Designing a minibinder against an ATPase central domain-containing protein

The target is an ATPase central domain-containing protein, possibly just one domain of it. Its site comprises an exposed strand, the helices beside it and several loops.

The target sequence is: MPHNLRWRFAFHEAGHAVVHHALDLGPVRGLSIDSGEGGYNLVGFHVWATDTRDWYENMLTMLMAGRAAEQLVLKRVSSGSGGTDDSDLARATRLAFDMERTLGFGSEHPLLYRPHRDPGAVLDREPELAARVHARLEAALDRAAAILRRHRPTFNTLAKALFEAQAMDEEAVLKILTS

The starting binder, 77 residues forming a short strand, a loop and two helices, is: MFNLMHFSNEDMYKLVQALQSLENAVIAFYKEAIEEVGDDEELVKELKKELEEVIDILERSFVKLFMKIQKKKRKKK

Co-folded model of the target and the binder:
């Protein structure tokens, strides 16, 4: 794997882990950049998590954390948070859409249940909804960046450890996150 | 809920989906069990803790398997 790509993956996955831990979303089970095709953040969520607005906002914040990490360190972004239907951006967009349309947290008509099998098509046709969904993602990105700045030494240490080891189990990650 | 974040790899996505389906089935089983015991607050508390322990074991075991699969795929390249 190219050296600069390896650093990008290390920061991206460390960003997810730091934010996930800081928000107390659940355990960080492991991190890996040794696949040659990208990074993995293996996280769990508390089984008895609440369905509050704050919980979903924290989920969005964690989903945007990889992009926030790249921006903070590299001053630019890559396609690493997007590009596929199971990407961070795809998951975050679907969650923010559901917050507006199905979960009861919309800024307009929060009592309406309005699902759709293709959120992308709805967003293409409804520019005001698209703007609100995008605004939720921007706010989540800003929160992720703030968390990473607050925990910058831990974030840097974890990214360096992941770069060197290429794979870290839960114990190795937690040791750094709690130091 | 187990979550895997990566840029690509369809095979790993399917395996993660299988784990999530298994976790959902286990959660549903314990929720039914909790309903069955109803107002026994101590037993409900015990069942909730037991569910957390089962999910923890499943996720830790999956991580070990995931790491072995990734290592094997890396050697084939």

Every structure and binding outcome here is computed by a model, not measured. Each mutant is made from, and compared with, the baseline, meaning the best design so far. Replacements always refer to the binder.

What does p.Phe7Val/p.Glu59Asp/p.Met67Ile do? It is predicted to weaken binding greatly. In the binder's loop, Phe7 lay against the target's Phe9, His12, Gly38 and Gly80, whereas valine only grazes target Asp86. On the second helix, Ile67 loses methionine's contact with target Ser32, while Asp59 keeps the salt bridge to target Arg29. The blame cannot be apportioned.

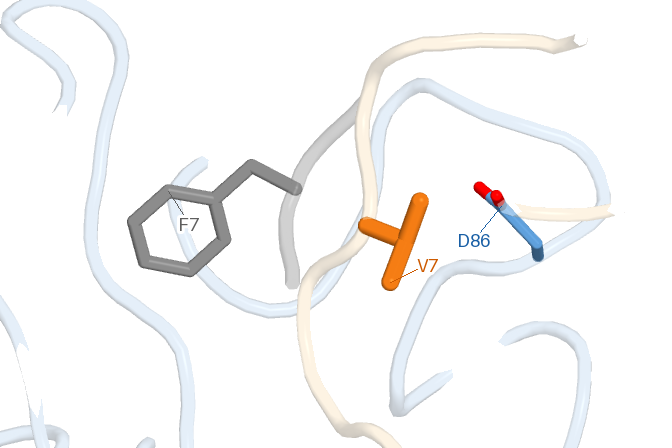
The p.Phe7Val replacement near target Asp86, with the old side chain gray, the new one orange and target residues blue. The close-ups each come from a single predicted structure, whose polar contacts are dashed; the description keeps to bonds found in a majority of the models.

How does p.Leu4Tyr/p.Glu59Asp/p.Phe66Met fare? Predicted binding weakens. The binder's Leu4 and Phe66 both covered the target's Tyr40 and Leu42. Now the pose shifts: Tyr4 turns to target Met62, Leu63 and Arg91, and Met66 scarcely reaches Tyr40. Asp59 keeps its salt bridge, so uncovering that hydrophobic patch is a plausible cost.

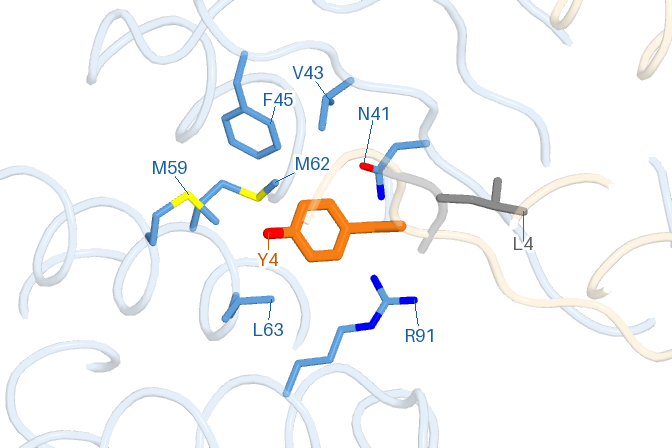
The p.Leu4Tyr replacement among target Asn41, Met62, Leu63 and Arg91.

What about p.Leu4Val/p.Glu59Phe? A large weakening is predicted, and the model finds no reliable placement for the binder. Valine has less reach than leucine, and phenylalanine cannot form a salt bridge with target Arg29, but either explanation is conjecture.

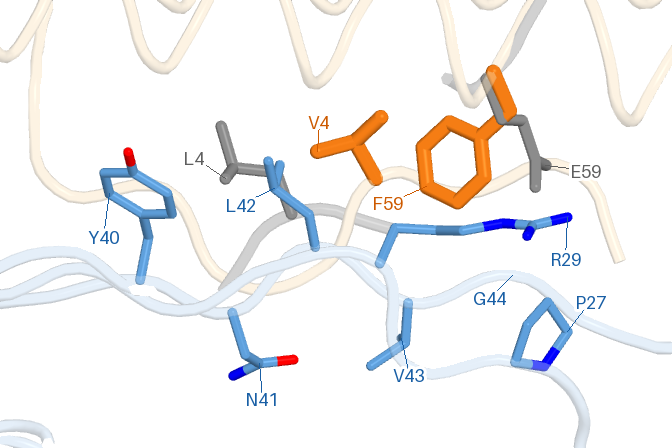
The p.Leu4Val/p.Glu59Phe replacements with target Arg29, Tyr40 and Leu42.

And p.Phe7Ala/p.Asp56Gln? Predicted binding is essentially unchanged. Ala7 gives up the ring's packing, and Gln56 touches target Arg29 without the former salt bridge. The binder's His6 may compensate through new contacts with target His12, Gly39 and Gly80. So losing the Phe7 ring need not be costly.

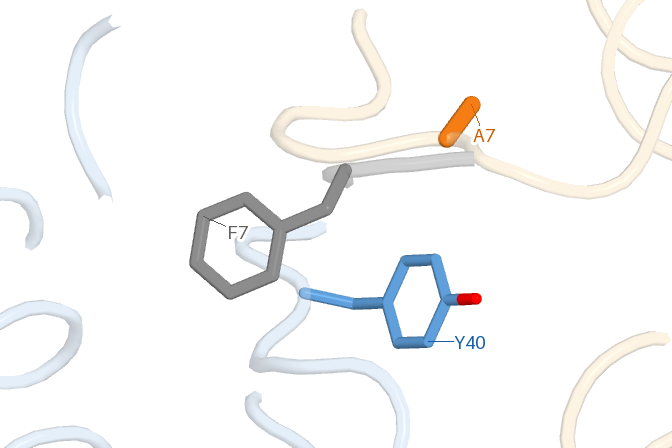
The p.Phe7Ala replacement near target Tyr40.

Where does p.Tyr13Phe/p.Glu52Lys/p.Val63Gln lead? It is predicted to weaken binding. On the first helix, Phe13 meets target Asp86 as tyrosine did. On the second, Lys52 loses glutamate's hydrogen bond and packing with target Trp48, and Gln63 puts a polar group against target Leu42, where valine seems better suited.

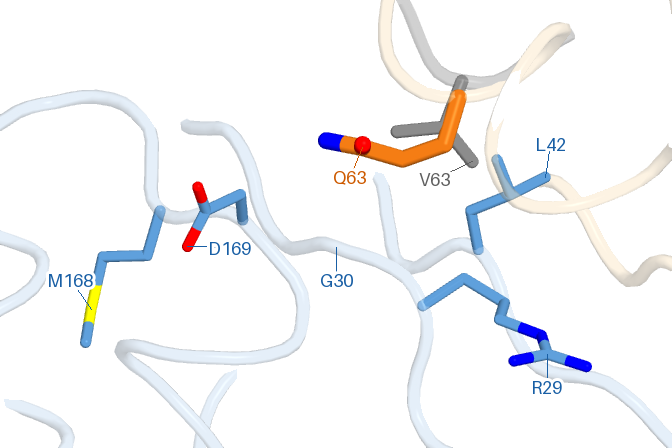
The p.Val63Gln replacement beside target Arg29, Leu42 and Asp169.

What follows from p.His6Trp/p.Glu59Ile/p.Gln70Met? Binding is predicted to weaken sharply. Trp6 trades target Tyr40 for Gly38, Met70 also leaves Tyr40, and Ile59 touches target Arg29 without balancing its charge. The binder's strand loses a backbone hydrogen bond to target Asn41 too, so several losses probably add up.

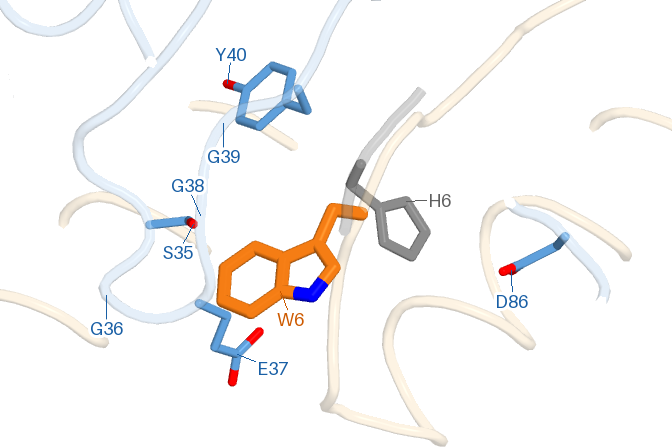
The p.His6Trp replacement near target Gly38 and Tyr40.

How about p.Asn9Tyr/p.Ile34Pro? This is predicted to weaken binding severely, leaving no trustworthy pose. The binder's Asn9 had hydrogen-bonded to target Tyr40, and its Ile34 rested on target Trp48. Proline may disrupt the first helix, though its effect is not isolated.

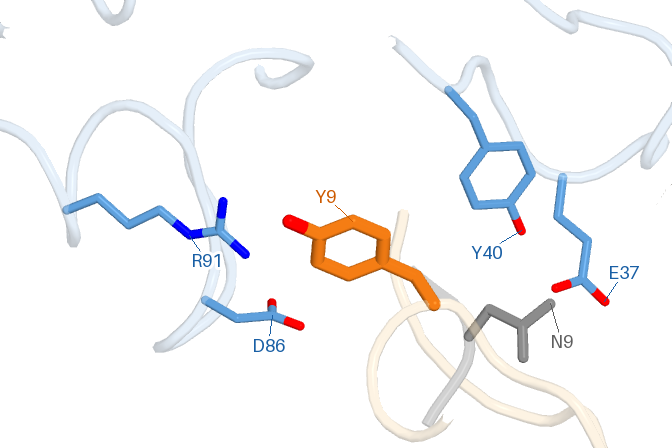
The p.Asn9Tyr replacement, laid onto the earlier pose, near target Glu37 and Tyr40.

What comes of p.Ala33Lys/p.Leu51Ser? It is predicted to strengthen binding. Position 33 makes no lasting target contact before or after. On the second helix, Leu51 touched target Val47 and Trp48; serine leaves Val47 but adds a hydrogen bond to Trp48. The binder's Ile27 and Tyr30 now meet Val47 and Trp48 respectively, suggesting that a smaller side chain lets the first helix settle closer. Both replacements enter the baseline.

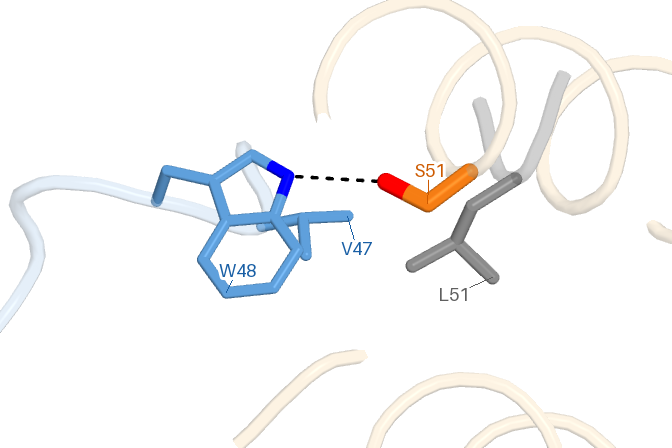
The p.Leu51Ser replacement beside target Val47 and Trp48.

What does p.Met5Phe/p.Ser8Arg bring? Stronger binding is predicted. In this baseline, the strand's Met5 only brushes target Asn41 and Arg91. Phe5 makes a backbone hydrogen bond to Asn41 and nestles among target Val43, Phe45, Met62, Leu63 and Arg91. Arg8 touches target Glu37, as serine did. A rigid ring filling a largely hydrophobic pocket is the likelier cause, and both replacements are kept.

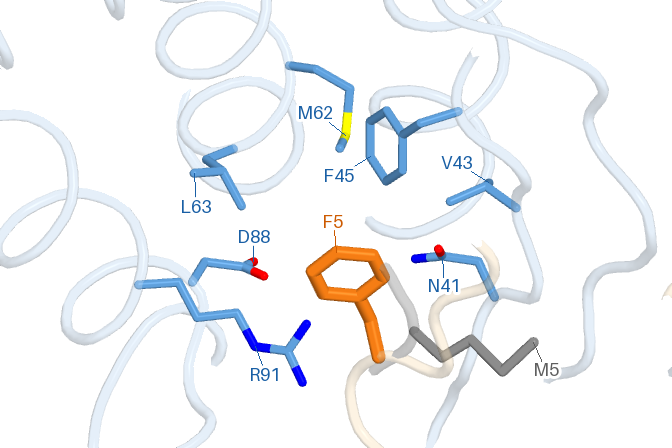
The p.Met5Phe replacement among target Val43, Phe45, Met62 and Leu63.

How does p.Phe2Glu/p.Lys77Asn compare? It is predicted to weaken binding. Phe2 lay on target Arg29 and Leu42, but glutamate holds neither. The pose moves, and the binder's strand loses backbone hydrogen bonds to target Val43 and Phe45. At the binder's tail, Asn77 gains only a contact with target Ser35.

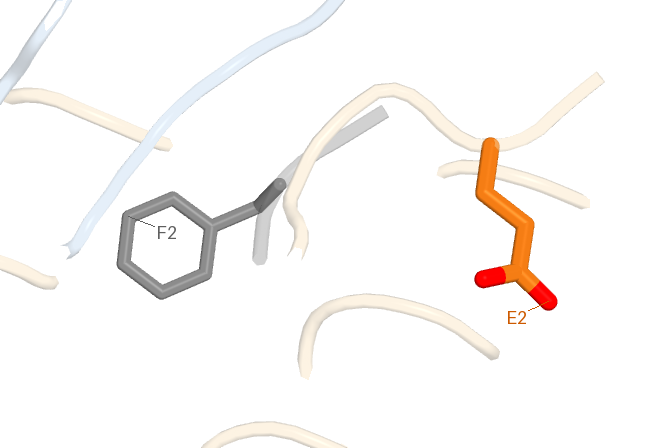
The p.Phe2Glu replacement, with no target residue close enough to draw.

And p.Phe2Glu/p.Val63Thr? Predicted binding weakens here too. Glu2 just skims target Phe45, Thr63 keeps target Arg29 but loses Leu42, and the same backbone bonds disappear. The repetition suggests that Phe2 holds the strand in place.

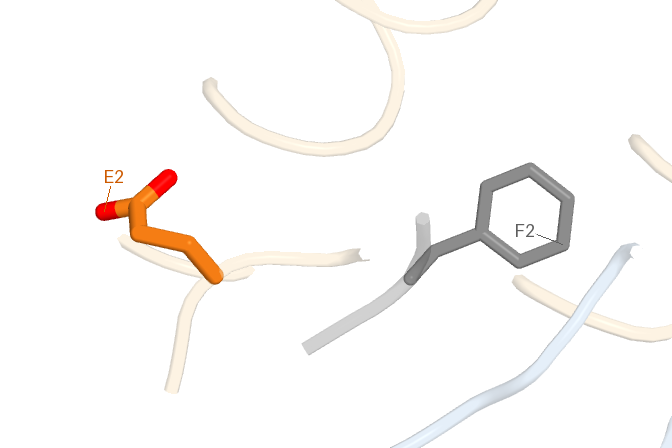
The p.Phe2Glu replacement in this mutant, with no target residue in drawing range.

What happens with p.Lys31Tyr/p.Ile34Ala? Predicted binding holds about steady. Tyr31 lies against target Trp48 as lysine did, while Ala34 loses isoleucine's contact there. The binder's Glu52 takes over from Ser51 in hydrogen-bonding to Trp48, so this region seems able to rearrange. The baseline stays.

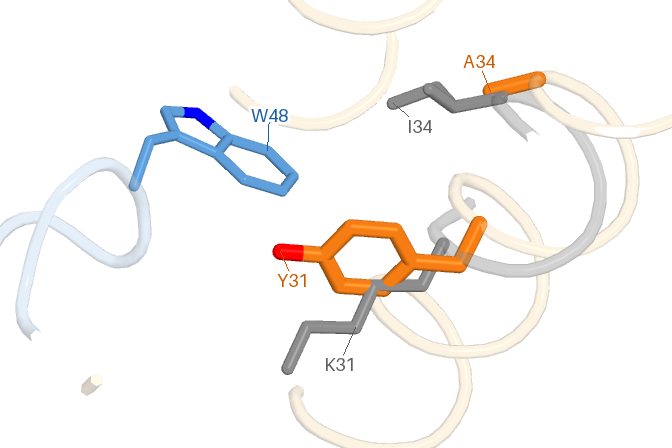
The p.Lys31Tyr/p.Ile34Ala replacements around target Trp48.

What is the effect of p.Phe66Arg/p.Arg74Pro? It is predicted to weaken binding greatly. Arg66 keeps target Tyr40 but loses Leu42, a poor partner for a charge. Pro74 gives up only faint contacts with target Asp34 and Ala167, but may distort the end of the second helix.

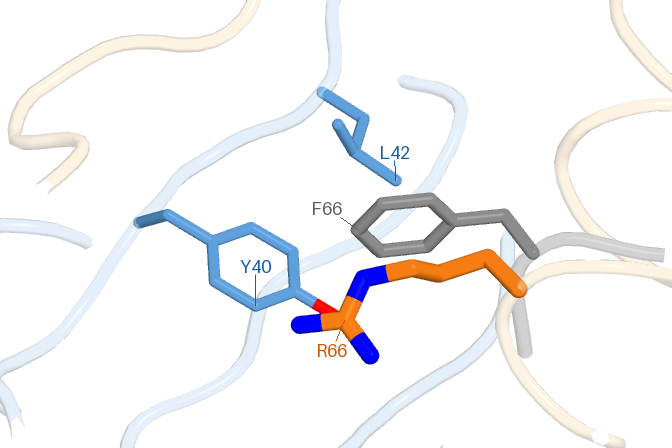
The p.Phe66Arg replacement near target Tyr40 and Leu42.

How does p.Phe2Tyr/p.Lys31Arg/p.Arg60Lys turn out? Weaker binding is predicted. The pose shifts, Tyr2 leaves target Arg29 and Leu42 for Trp55, and two strand backbone bonds vanish. Arg31 still meets target Trp48, while Lys60 loses the salt bridge to target Glu170. Even an added hydroxyl may be unwelcome at position 2.

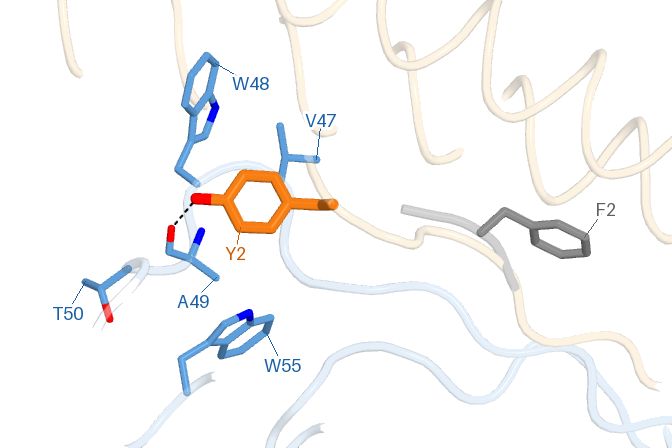
The p.Phe2Tyr replacement near target Trp48 and Trp55.

What about p.Phe5Glu/p.Ile34Thr/p.Arg60Leu? This is predicted to weaken binding. Glu5 abandons phenylalanine's hydrophobic contacts and sits near the like charge of target Asp88, probably the main cost. Thr34 still touches target Trp48, while Leu60 forfeits the salt bridge to target Glu170.

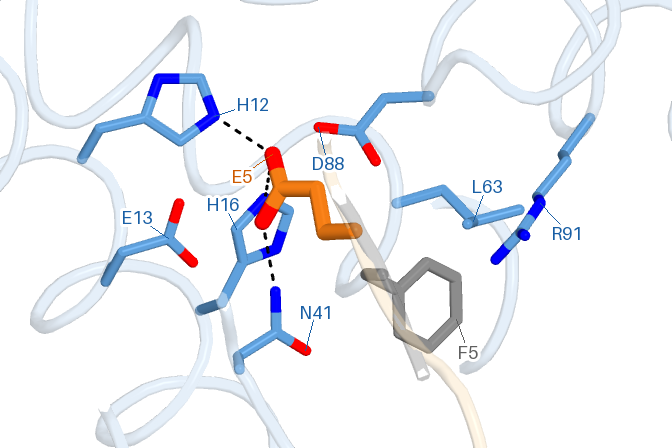
The p.Phe5Glu replacement near target His16, Asn41 and Asp88.

Where does p.Leu4Lys/p.His6Asn/p.Phe66Leu leave us? With weaker predicted binding. Lys4 no longer covers target Tyr40 and Leu42, and Leu66 retains only Tyr40. Asn6 loses the hydrogen bonds that histidine makes in this baseline to target Glu13 and Asp88. Strand backbone bonds go too, consistent with lost support on both sides of the strand.

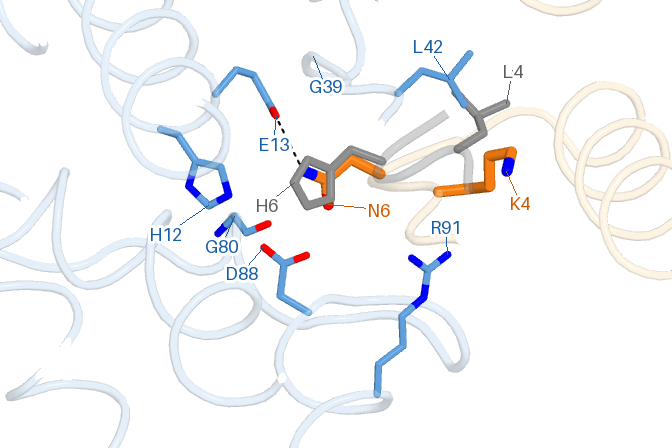
The p.His6Asn/p.Leu4Lys replacements with target Glu13, Leu42 and Asp88.

What does p.Arg8Lys/p.Glu59Asp do? It is predicted to weaken binding, although both charges are conserved. Lys8 loses target Glu37, and the binder's Phe5 and His6 each lose a hydrogen bond. Asp59 still pairs with target Arg29. All three mutants carrying it fare worse, but these contacts do not show why it would hurt.

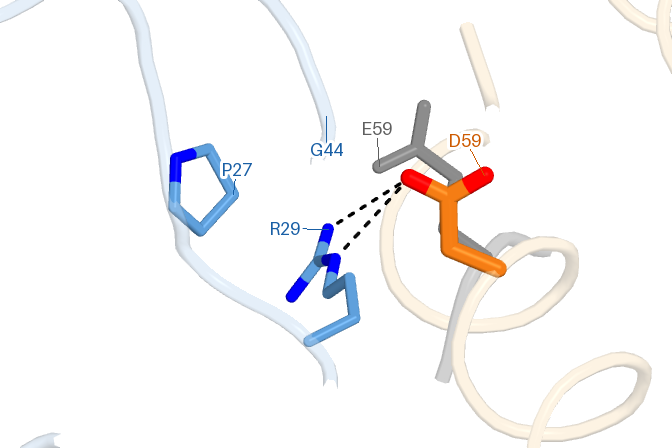
The p.Glu59Asp replacement near target Pro27, Arg29 and Gly44.

And p.Asn3Glu/p.His6Glu/p.Met67Phe? It is predicted to strengthen binding. Glu3 keeps its backbone bond to target Val43 and turns a hydrogen bond with target Arg91 into a salt bridge. Glu6 exchanges hydrogen bonds to target Glu13 and Asp88 for bonds to His12, His16 and Asn41, though it remains near both acids. Phe67 keeps target Gly30 and adds Leu42. Any of these could contribute, and all three join the baseline.

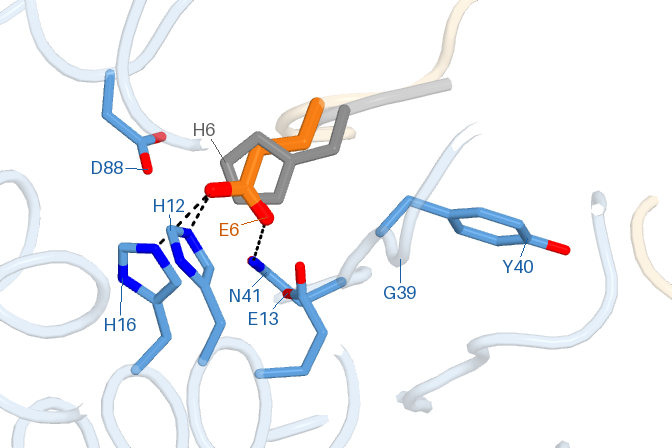
The p.His6Glu replacement among target His12, Glu13, His16, Asn41 and Asp88.

The best design overall is therefore p.Asn3Glu/p.Met5Phe/p.His6Glu/p.Ser8Arg/p.Ala33Lys/p.Leu51Ser/p.Met67Phe. It has a confidently modelled interface and is predicted to bind far more strongly than the start.

Its sequence is: MFELFEFRNEDMYKLVQALQSLENAVIAFYKEKIEEVGDDEELVKELKKESEEVIDILERSFVKLFFKIQKKKRKKK

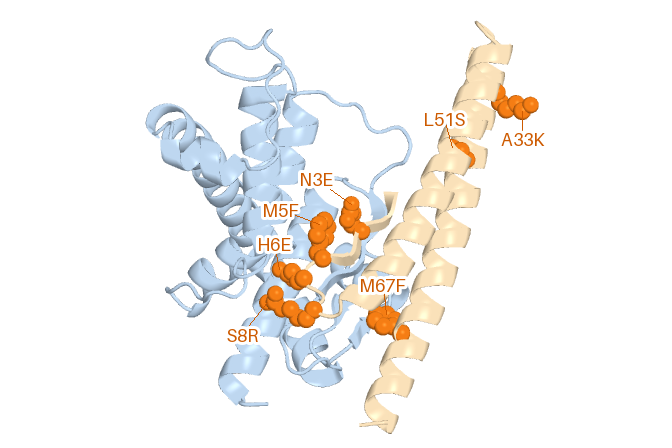
The whole final complex, with the target pale blue, the binder pale orange and side chains differing from the start as orange spheres.

What, then, does this target want? The predictions favor a binder strand whose positions 1, 3 and 5 pair through the backbone with target Phe45, Val43 and Asn41. On one side, they favor phenylalanine at 5 in the pocket by target Met62 and Leu63, with glutamates at 3 and 6 facing target Arg91 and the histidines. On the other, they favor covering target Leu42 with the binder's Phe2, Leu4, Phe66 and Phe67. The binder's Glu59 pairs with target Arg29, and its Arg8 rests on target Glu37. Around target Trp48, a small hydrogen-bonding residue at binder position 51 looks useful, while 31 and 34 allow some variation.

The predictions disfavor polar or charged groups over target Leu42, an acid at binder position 5, prolines in the helices, and changes that loosen the strand pairing. Since every mutant combines replacements, each preference remains an inference.